The binder covers a helix of the DUF4936 domain-containing protein from Burkholderiales, the loop leading into that helix and two neighbouring loops. This surface combines alanines, prolines and exposed backbone with several charged side chains. All structures and binding effects described here are computed, and none is measured.

Target sequence: MSDDFAALTATLPRSLFVYYRVPLAHQAAAREAINEIQQRLHEEHPGLTTRLMQRADTLEGSPEATWMEVYEHPNGVNAACEARLRDLADALPQGLIGARHVETFCPMASGL

Starting binder sequence: SNRELWEEVGELLAKHLNLTQEPNPYPGLPAFRFRDKDGNVFVLQFAERDGKPTFAFLIRKDGKFTLDVKNSADDAFAFARSLQ

Modelled complex:
Amino acid sequence: MSDDFAALTATLPRSLFVYYRVPLAHQAAAREAINEIQQRLHEEHPGLTTRLMQRADTLEGSPEATWMEVYEHPNGVNAACEARLRDLADALPQGLIGARHVETFCPMASGL
Amino acid sequence: SNRELWEEVGELLAKHLNLTQEPNPYPGLPAFRFRDKDGNVFVLQFAERDGKPTFAFLIRKDGKFTLDVKNSADDAFAFARSLQ
């Protein structure tokens, strides 16, 4: 990656996309816990936008759903927020949700 | 039915721990949401697949969540009675 491209990418606001599987048997339990995490982050990081979504094309008969958490902020999701999310998620009880997969994205550069 | 037994487990849990029932904020999912006088949260979810029930207890206490999953009504009743 060129120095100019790396510098441009480093200043763009980063968003977090977190996905995992959730057993259908405790989706309500998982929603309770994830809602609290997201509510806590809202309180600690003013301006943070959160969403909780599920995969629309789940295979028939699957014992699990796939969920996506989305975290966005006008100034980008900072390292403190990302670390706090990881700490809160690490405190969840074993087996409540599947392994979390975290991916970060920034908007495509607008030519500026 | 296992659904009716789940309702009885919920009644036992609420009476045993003197809990107040709150509205279920997760429409379409059979779950009870309870709170005690200290603000601890108890979620009891029911699911059934191929005639096999699951009773999922999520408890928020002292800022921590615990999850206990029982696969029979007898185990769910026993667990509910064991809570303090």

The 84-residue minibinder lays four strands and a loop across target residues Leu24 to Arg40, also reaching target Gly61, Pro63, Pro93 and Leu96. Each mutant is built on and compared with the working design, the best binder up to that point. Substitutions always refer to the binder.

If the binder takes on p.Ala56Met + p.Arg60Pro, its engagement with the target will likely be greatly impaired. Binder Ala56 grazes target Ala25 and His26, while binder Arg60 forms a salt bridge with target Glu36. The mutant cannot be placed reliably. Methionine may crowd the interface, and proline removes a charge and may distort the third strand, but their effects cannot be separated.

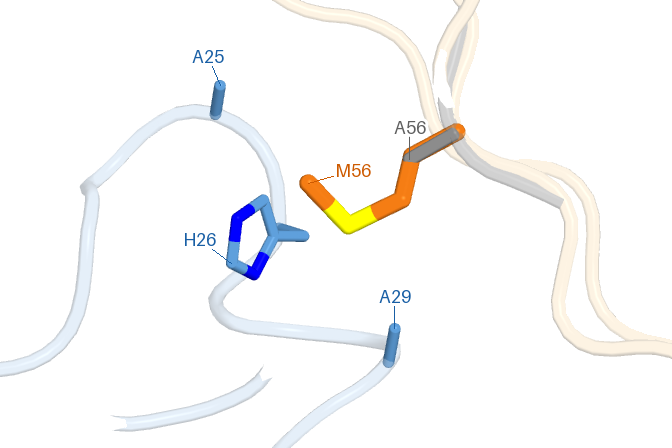
Substitution p.Ala56Met is overlaid on the earlier pose near target Ala25, His26 and Ala29, with the old side chain gray, the new one orange and target residues blue. Here and below, any dashes link polar atoms that lie close in one sampled model; the description keeps to bonds found in a majority of the models.

If p.Arg49Ser + p.Phe65Leu were introduced, binding would probably be severely compromised. Binder Arg49 hydrogen-bonds to the backbone of target Gly61 and rests on target Pro63, whereas serine makes no lasting contact. At binder position 65, leucine keeps the packing against target Ala33 and Pro93 but loses Glu36. Either shortened side chain could explain the decline.

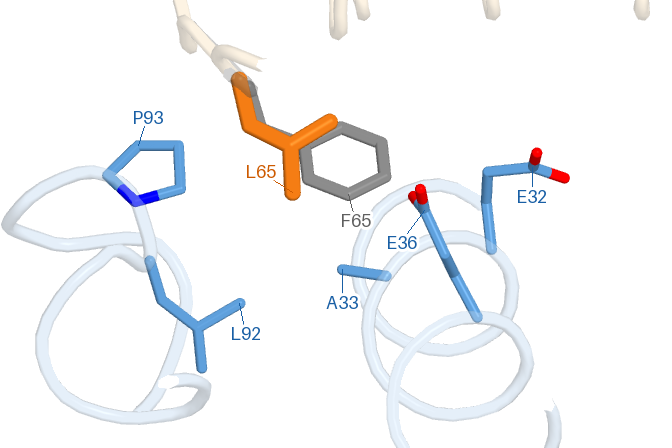
Substitution p.Phe65Leu is shown with target Ala33, Glu36 and Pro93.

Adding p.Gln45Lys + p.Phe65Trp should make predicted binding much weaker. Binder Gln45, on the second strand, hydrogen-bonds to the backbone of target Leu24, Ala25, Gln27, Ala28 and Ala29. No dependable complex emerges for the mutant. Lysine cannot accept hydrogen bonds as glutamine does, and tryptophan may be too large beside target Ala33 and Pro93.

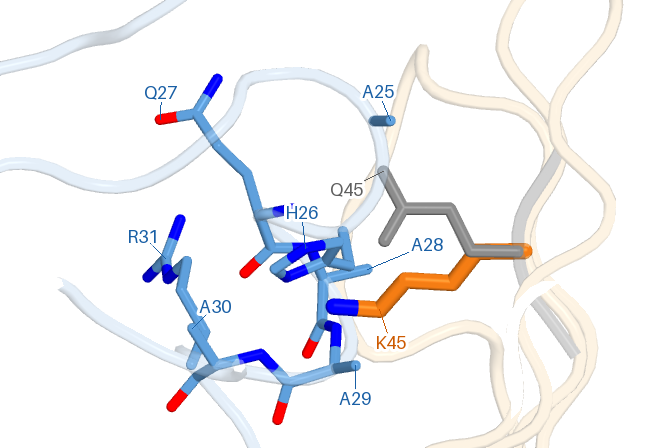
Substitution p.Gln45Lys is overlaid on the earlier pose beside target Ala25 through Arg31.

For the p.Pro27Gly mutant, the predicted strength of binding shrinks sharply. Binder Pro27 lies in a loop and has no persistent contact with the target. With glycine, the binder docks differently and this position brushes target Gln94. Extra loop flexibility may allow the shift, although the local contacts do not explain the loss.

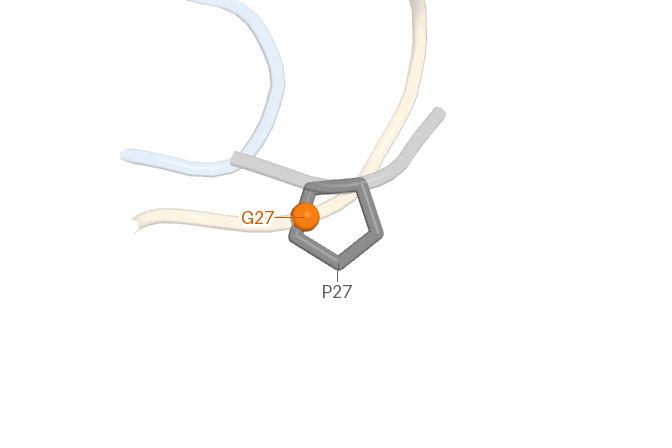
Substitution p.Pro27Gly is shown with the old binder overlaid on the new pose and no target residue near enough to draw.

The p.Arg60Asn + p.Leu67Met mutant probably binds far less strongly. Asparagine cannot reproduce the salt bridge from binder Arg60 to target Glu36, and methionine replaces a branched side chain seated against target Pro93 and Leu96. The mutant's placement is uncertain, and neither substitution can be blamed alone.

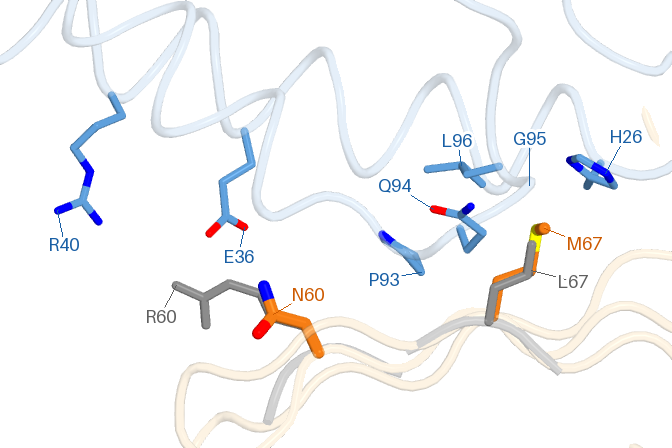
Substitutions p.Arg60Asn + p.Leu67Met are overlaid on the earlier pose near target Glu36, Arg40, Pro93 and Leu96.

If the binder takes on p.Gln45Arg, its engagement will likely be greatly impaired. Glutamine bonds to the target backbone where the helix begins, whereas arginine yields no credible bound arrangement. The start of a helix exposes backbone NH groups and carries a partial positive charge, which plausibly disfavors both arginine and the earlier lysine.

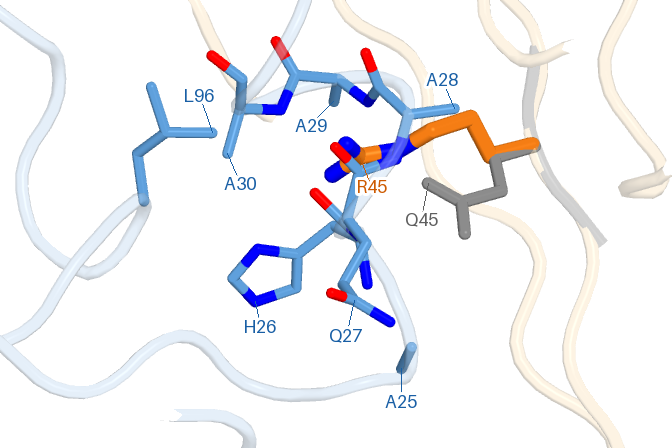
Substitution p.Gln45Arg is overlaid on the earlier pose beside target Ala25 through Ala30 and Leu96.

If p.Val69Thr were made, binding would probably be improved. Binder Val69, on the fourth strand, only skims target His26. Threonine has nearly the same shape but carries a hydroxyl, and it forms a hydrogen bond with that histidine. A polar contact gained without added bulk is the likely benefit. The substitution enters the working design.

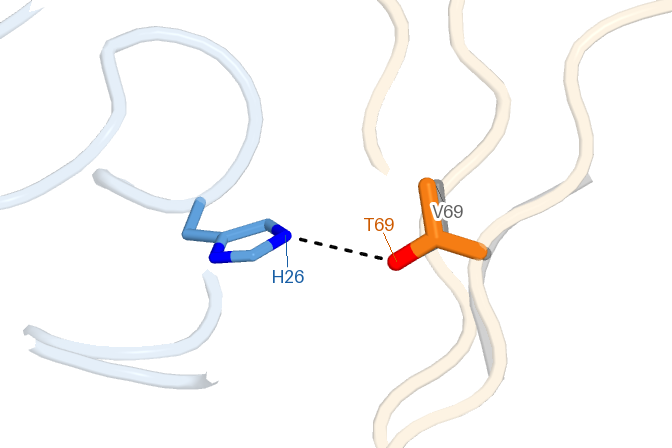
Substitution p.Val69Thr is shown with target His26.

Adding p.Tyr26Phe is expected to make binding much weaker. Binder loop residue Tyr26 lies against target Ala28, Arg31 and Glu32 and hydrogen-bonds to both the side chain and backbone of Glu32. Phenylalanine lacks only the hydroxyl, yet the mutant has no reliable placement, suggesting that this group helps anchor the loop.

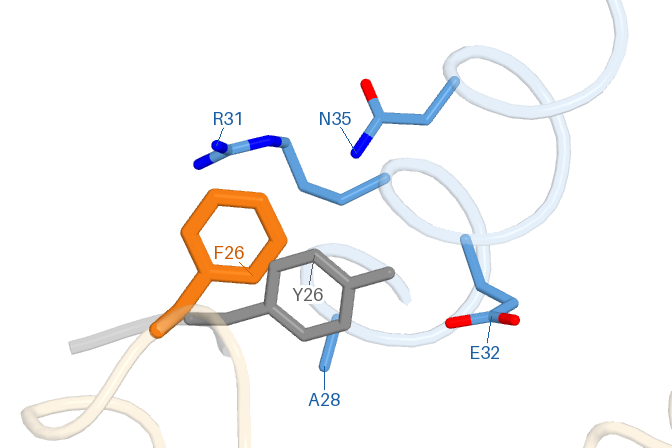
Substitution p.Tyr26Phe is overlaid on the earlier pose near target Ala28, Arg31, Glu32 and Asn35.

For p.Pro27Gly, now made in the binder carrying Thr69, the predicted strength of binding grows. Neither proline nor glycine holds a contact with the target here, and binder Tyr26 loses its bond to the backbone of target Glu32, so the contacts do not account for the gain. The opposite result with binder Val69 suggests that the effect depends on the rest of the design. Gly27 joins Thr69 in the working design.

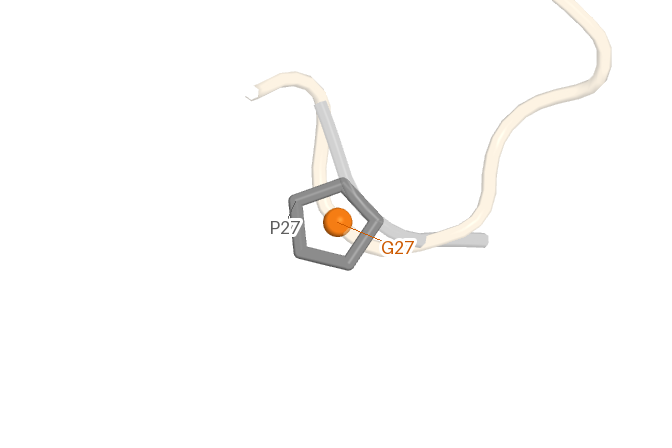
Substitution p.Pro27Gly is shown with no target residue near enough to draw.

The p.Arg33Asn + p.Thr69Asn mutant probably binds far less strongly. On the first strand, binder Arg33 gives up its salt bridge with target Glu32, which asparagine scarcely reaches. Binder Asn69 packs and hydrogen-bonds with target His26, which threonine only grazes in the current working model. Binder Tyr26 gains a bond to target Asn35, but binder Tyr26, Arg49 and Thr54 lose contacts with target Ala28, Gly61 and Ala25, respectively. The losses appear to outweigh the new bonds.

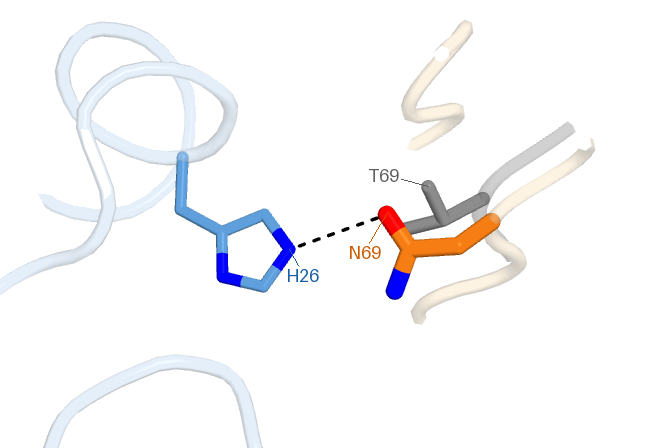
Substitution p.Thr69Asn is shown with target His26.

If the binder takes on p.Leu29Met + p.Ala56Asp, its engagement will likely be severely impaired. Methionine preserves the binder loop's packing against target Gln27 and Ala28, and aspartate adds a hydrogen bond to target His26. However, binder Arg49 again loses its bond to target Gly61, and binder Thr54 its packing against target Ala25. Burying a charge in alanine's place may cost more than the bond returns, although this pair does not isolate that effect.

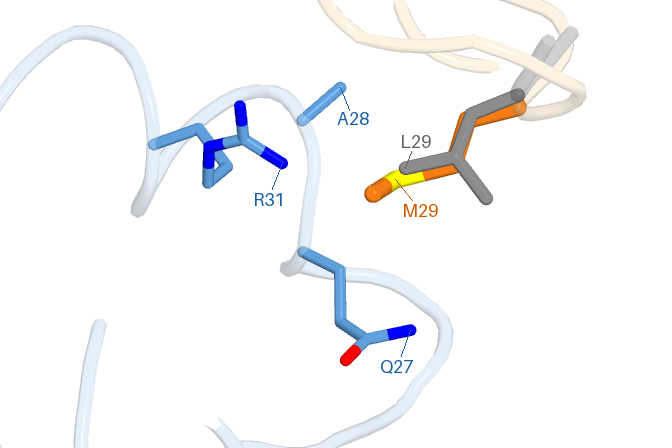
Substitution p.Leu29Met is shown with target Gln27, Ala28 and Arg31.

If p.Gln45Glu + p.Gly63Asp were introduced, binding would probably be improved. Binder Glu45 drops glutamine's bonds to the backbone of target Leu24 and Ala25, keeps those to Gln27 and Ala28, and adds one to Ala29 relative to the working design. A carboxylate should suit the NH groups at the start of this helix, consistent with the poor showing of positive residues here.

In a binder loop, Asp63 replaces glycine's backbone hydrogen bond to target Arg40 with packing and a salt bridge, although it also approaches the negative target Glu36. Either substitution or both may supply the gain, and both enter the working design.

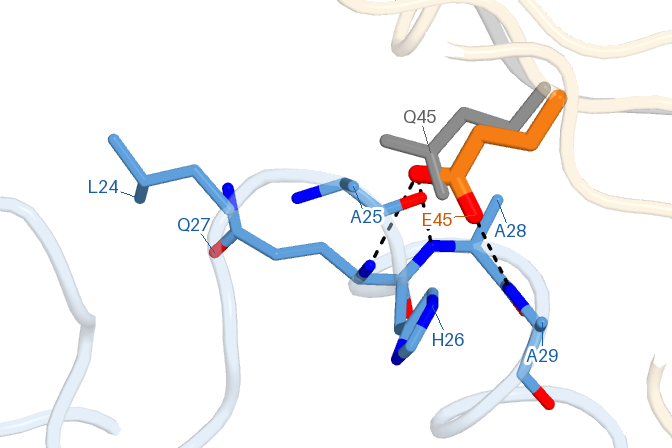
Substitution p.Gln45Glu is shown with target Leu24 through Ala29.

Adding p.Val43Asn + p.Thr54Lys should make predicted binding much weaker. Binder Val43, on the second strand, presses against target Glu32, while asparagine makes only marginal contact. Lysine keeps threonine's packing against target Ala25. Elsewhere some packing is gained, but the backbone of binder Tyr26 loses its bond to target Arg31, and binder Leu29 its packing against target Ala28. Poorer nonpolar fit at one position or a long charged chain at the other could be responsible.

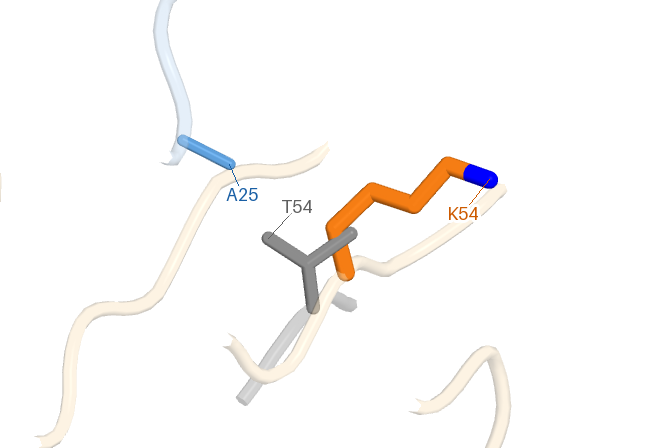
Substitution p.Thr54Lys is shown with target Ala25.

For the p.Tyr26Lys mutant, the computed strength of binding shrinks sharply. Binder Tyr26 packs against target Ala28 and Glu32 and hydrogen-bonds with Arg31 and Glu32. Lysine sustains none of these contacts, and binder Leu29 also loses its packing against target Ala28. A charge complementary to target Glu32 apparently cannot replace the ring and its hydroxyl.

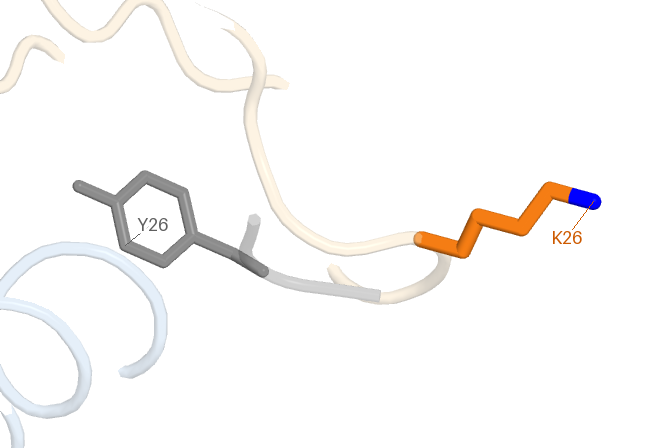
Substitution p.Tyr26Lys is shown with the old binder overlaid on the new pose and no target residue near enough to draw.

The p.Ala56Tyr mutant probably binds far less strongly. Alanine sits in light contact with target Ala25 and His26, and tyrosine leaves the binding arrangement unresolved. Together with the mutants containing methionine or aspartate here, this single substitution suggests that there is little room for a larger side chain.

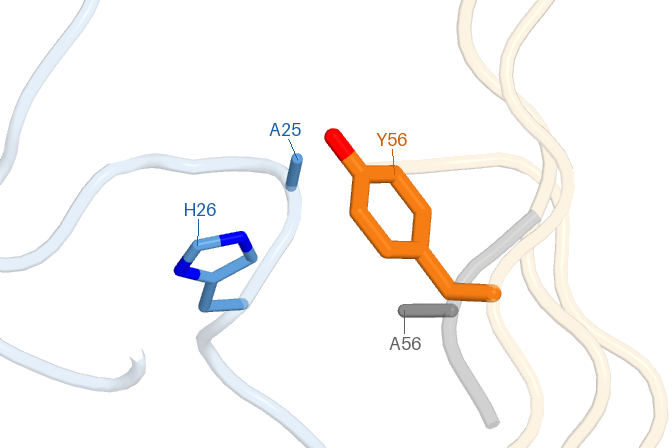
Substitution p.Ala56Tyr is shown with target Ala25 and His26.

If the binder takes on p.Tyr26Leu + p.Ala31Val, its engagement will likely be greatly impaired. Leucine rests against target Ala28 and Arg31 but loses tyrosine's hydrogen bonds and its packing against target Glu32. Valine, on the first strand, makes fuller contact with target Ala28 than alanine does. Binder Leu29 and Thr69 lose contacts with target Gln27 and His26, respectively. The result fits a need for tyrosine, though valine may contribute.

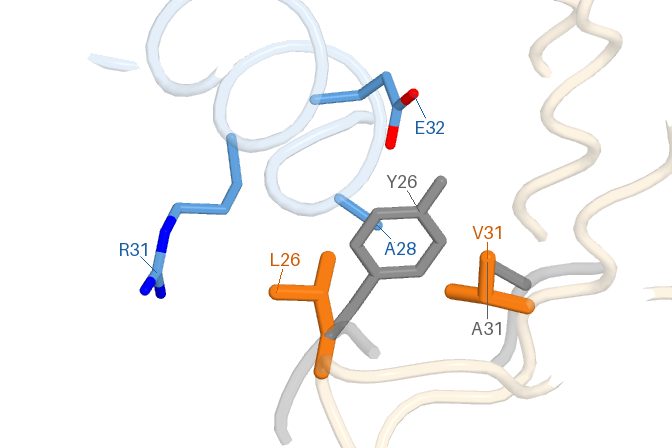
Substitutions p.Tyr26Leu + p.Ala31Val are shown with target Ala28, Arg31 and Glu32.

The best design overall carries p.Pro27Gly + p.Gln45Glu + p.Gly63Asp + p.Val69Thr. It is predicted to bind far better than the starting binder, and its interface is modelled with confidence.

Final binder sequence: SNRELWEEVGELLAKHLNLTQEPNPYGGLPAFRFRDKDGNVFVLEFAERDGKPTFAFLIRKDDKFTLDTKNSADDAFAFARSLQ

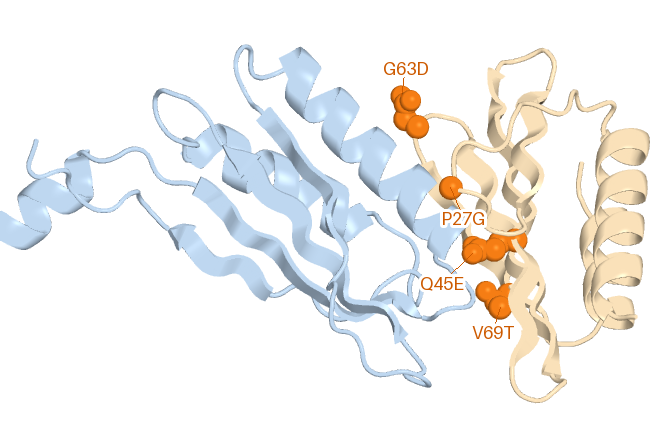
The final complex shows the target in pale blue and the binder in pale orange, with side chains that differ from the start as orange spheres.

The predictions favor a binder that caps the start of the target helix and complements the charges along it. Binder position 45 suits a hydrogen-bond acceptor such as glutamate, facing the backbone of target Gln27 to Ala29. Binder position 26 favors tyrosine, whose ring and hydroxyl engage target Glu32, and position 69 favors threonine beside target His26. Binder Arg33, Arg60 and Asp63 pair with target Glu32, Glu36 and Arg40, respectively, while binder Arg49 reaches the target Gly61 backbone and binder Leu29, Val43, Phe65 and Leu67 supply nonpolar packing. These salt-bridging, reaching and packing residues are altered only in double mutants, so their individual worth remains inferred.

The predictions disfavor a positive charge at binder position 45, replacement of Tyr26, side chains larger than alanine at position 56, and combinations that shorten the interface arginines. Glycine at binder position 27 helps in one background and harms in another, so it is favored only in context, here alongside Thr69.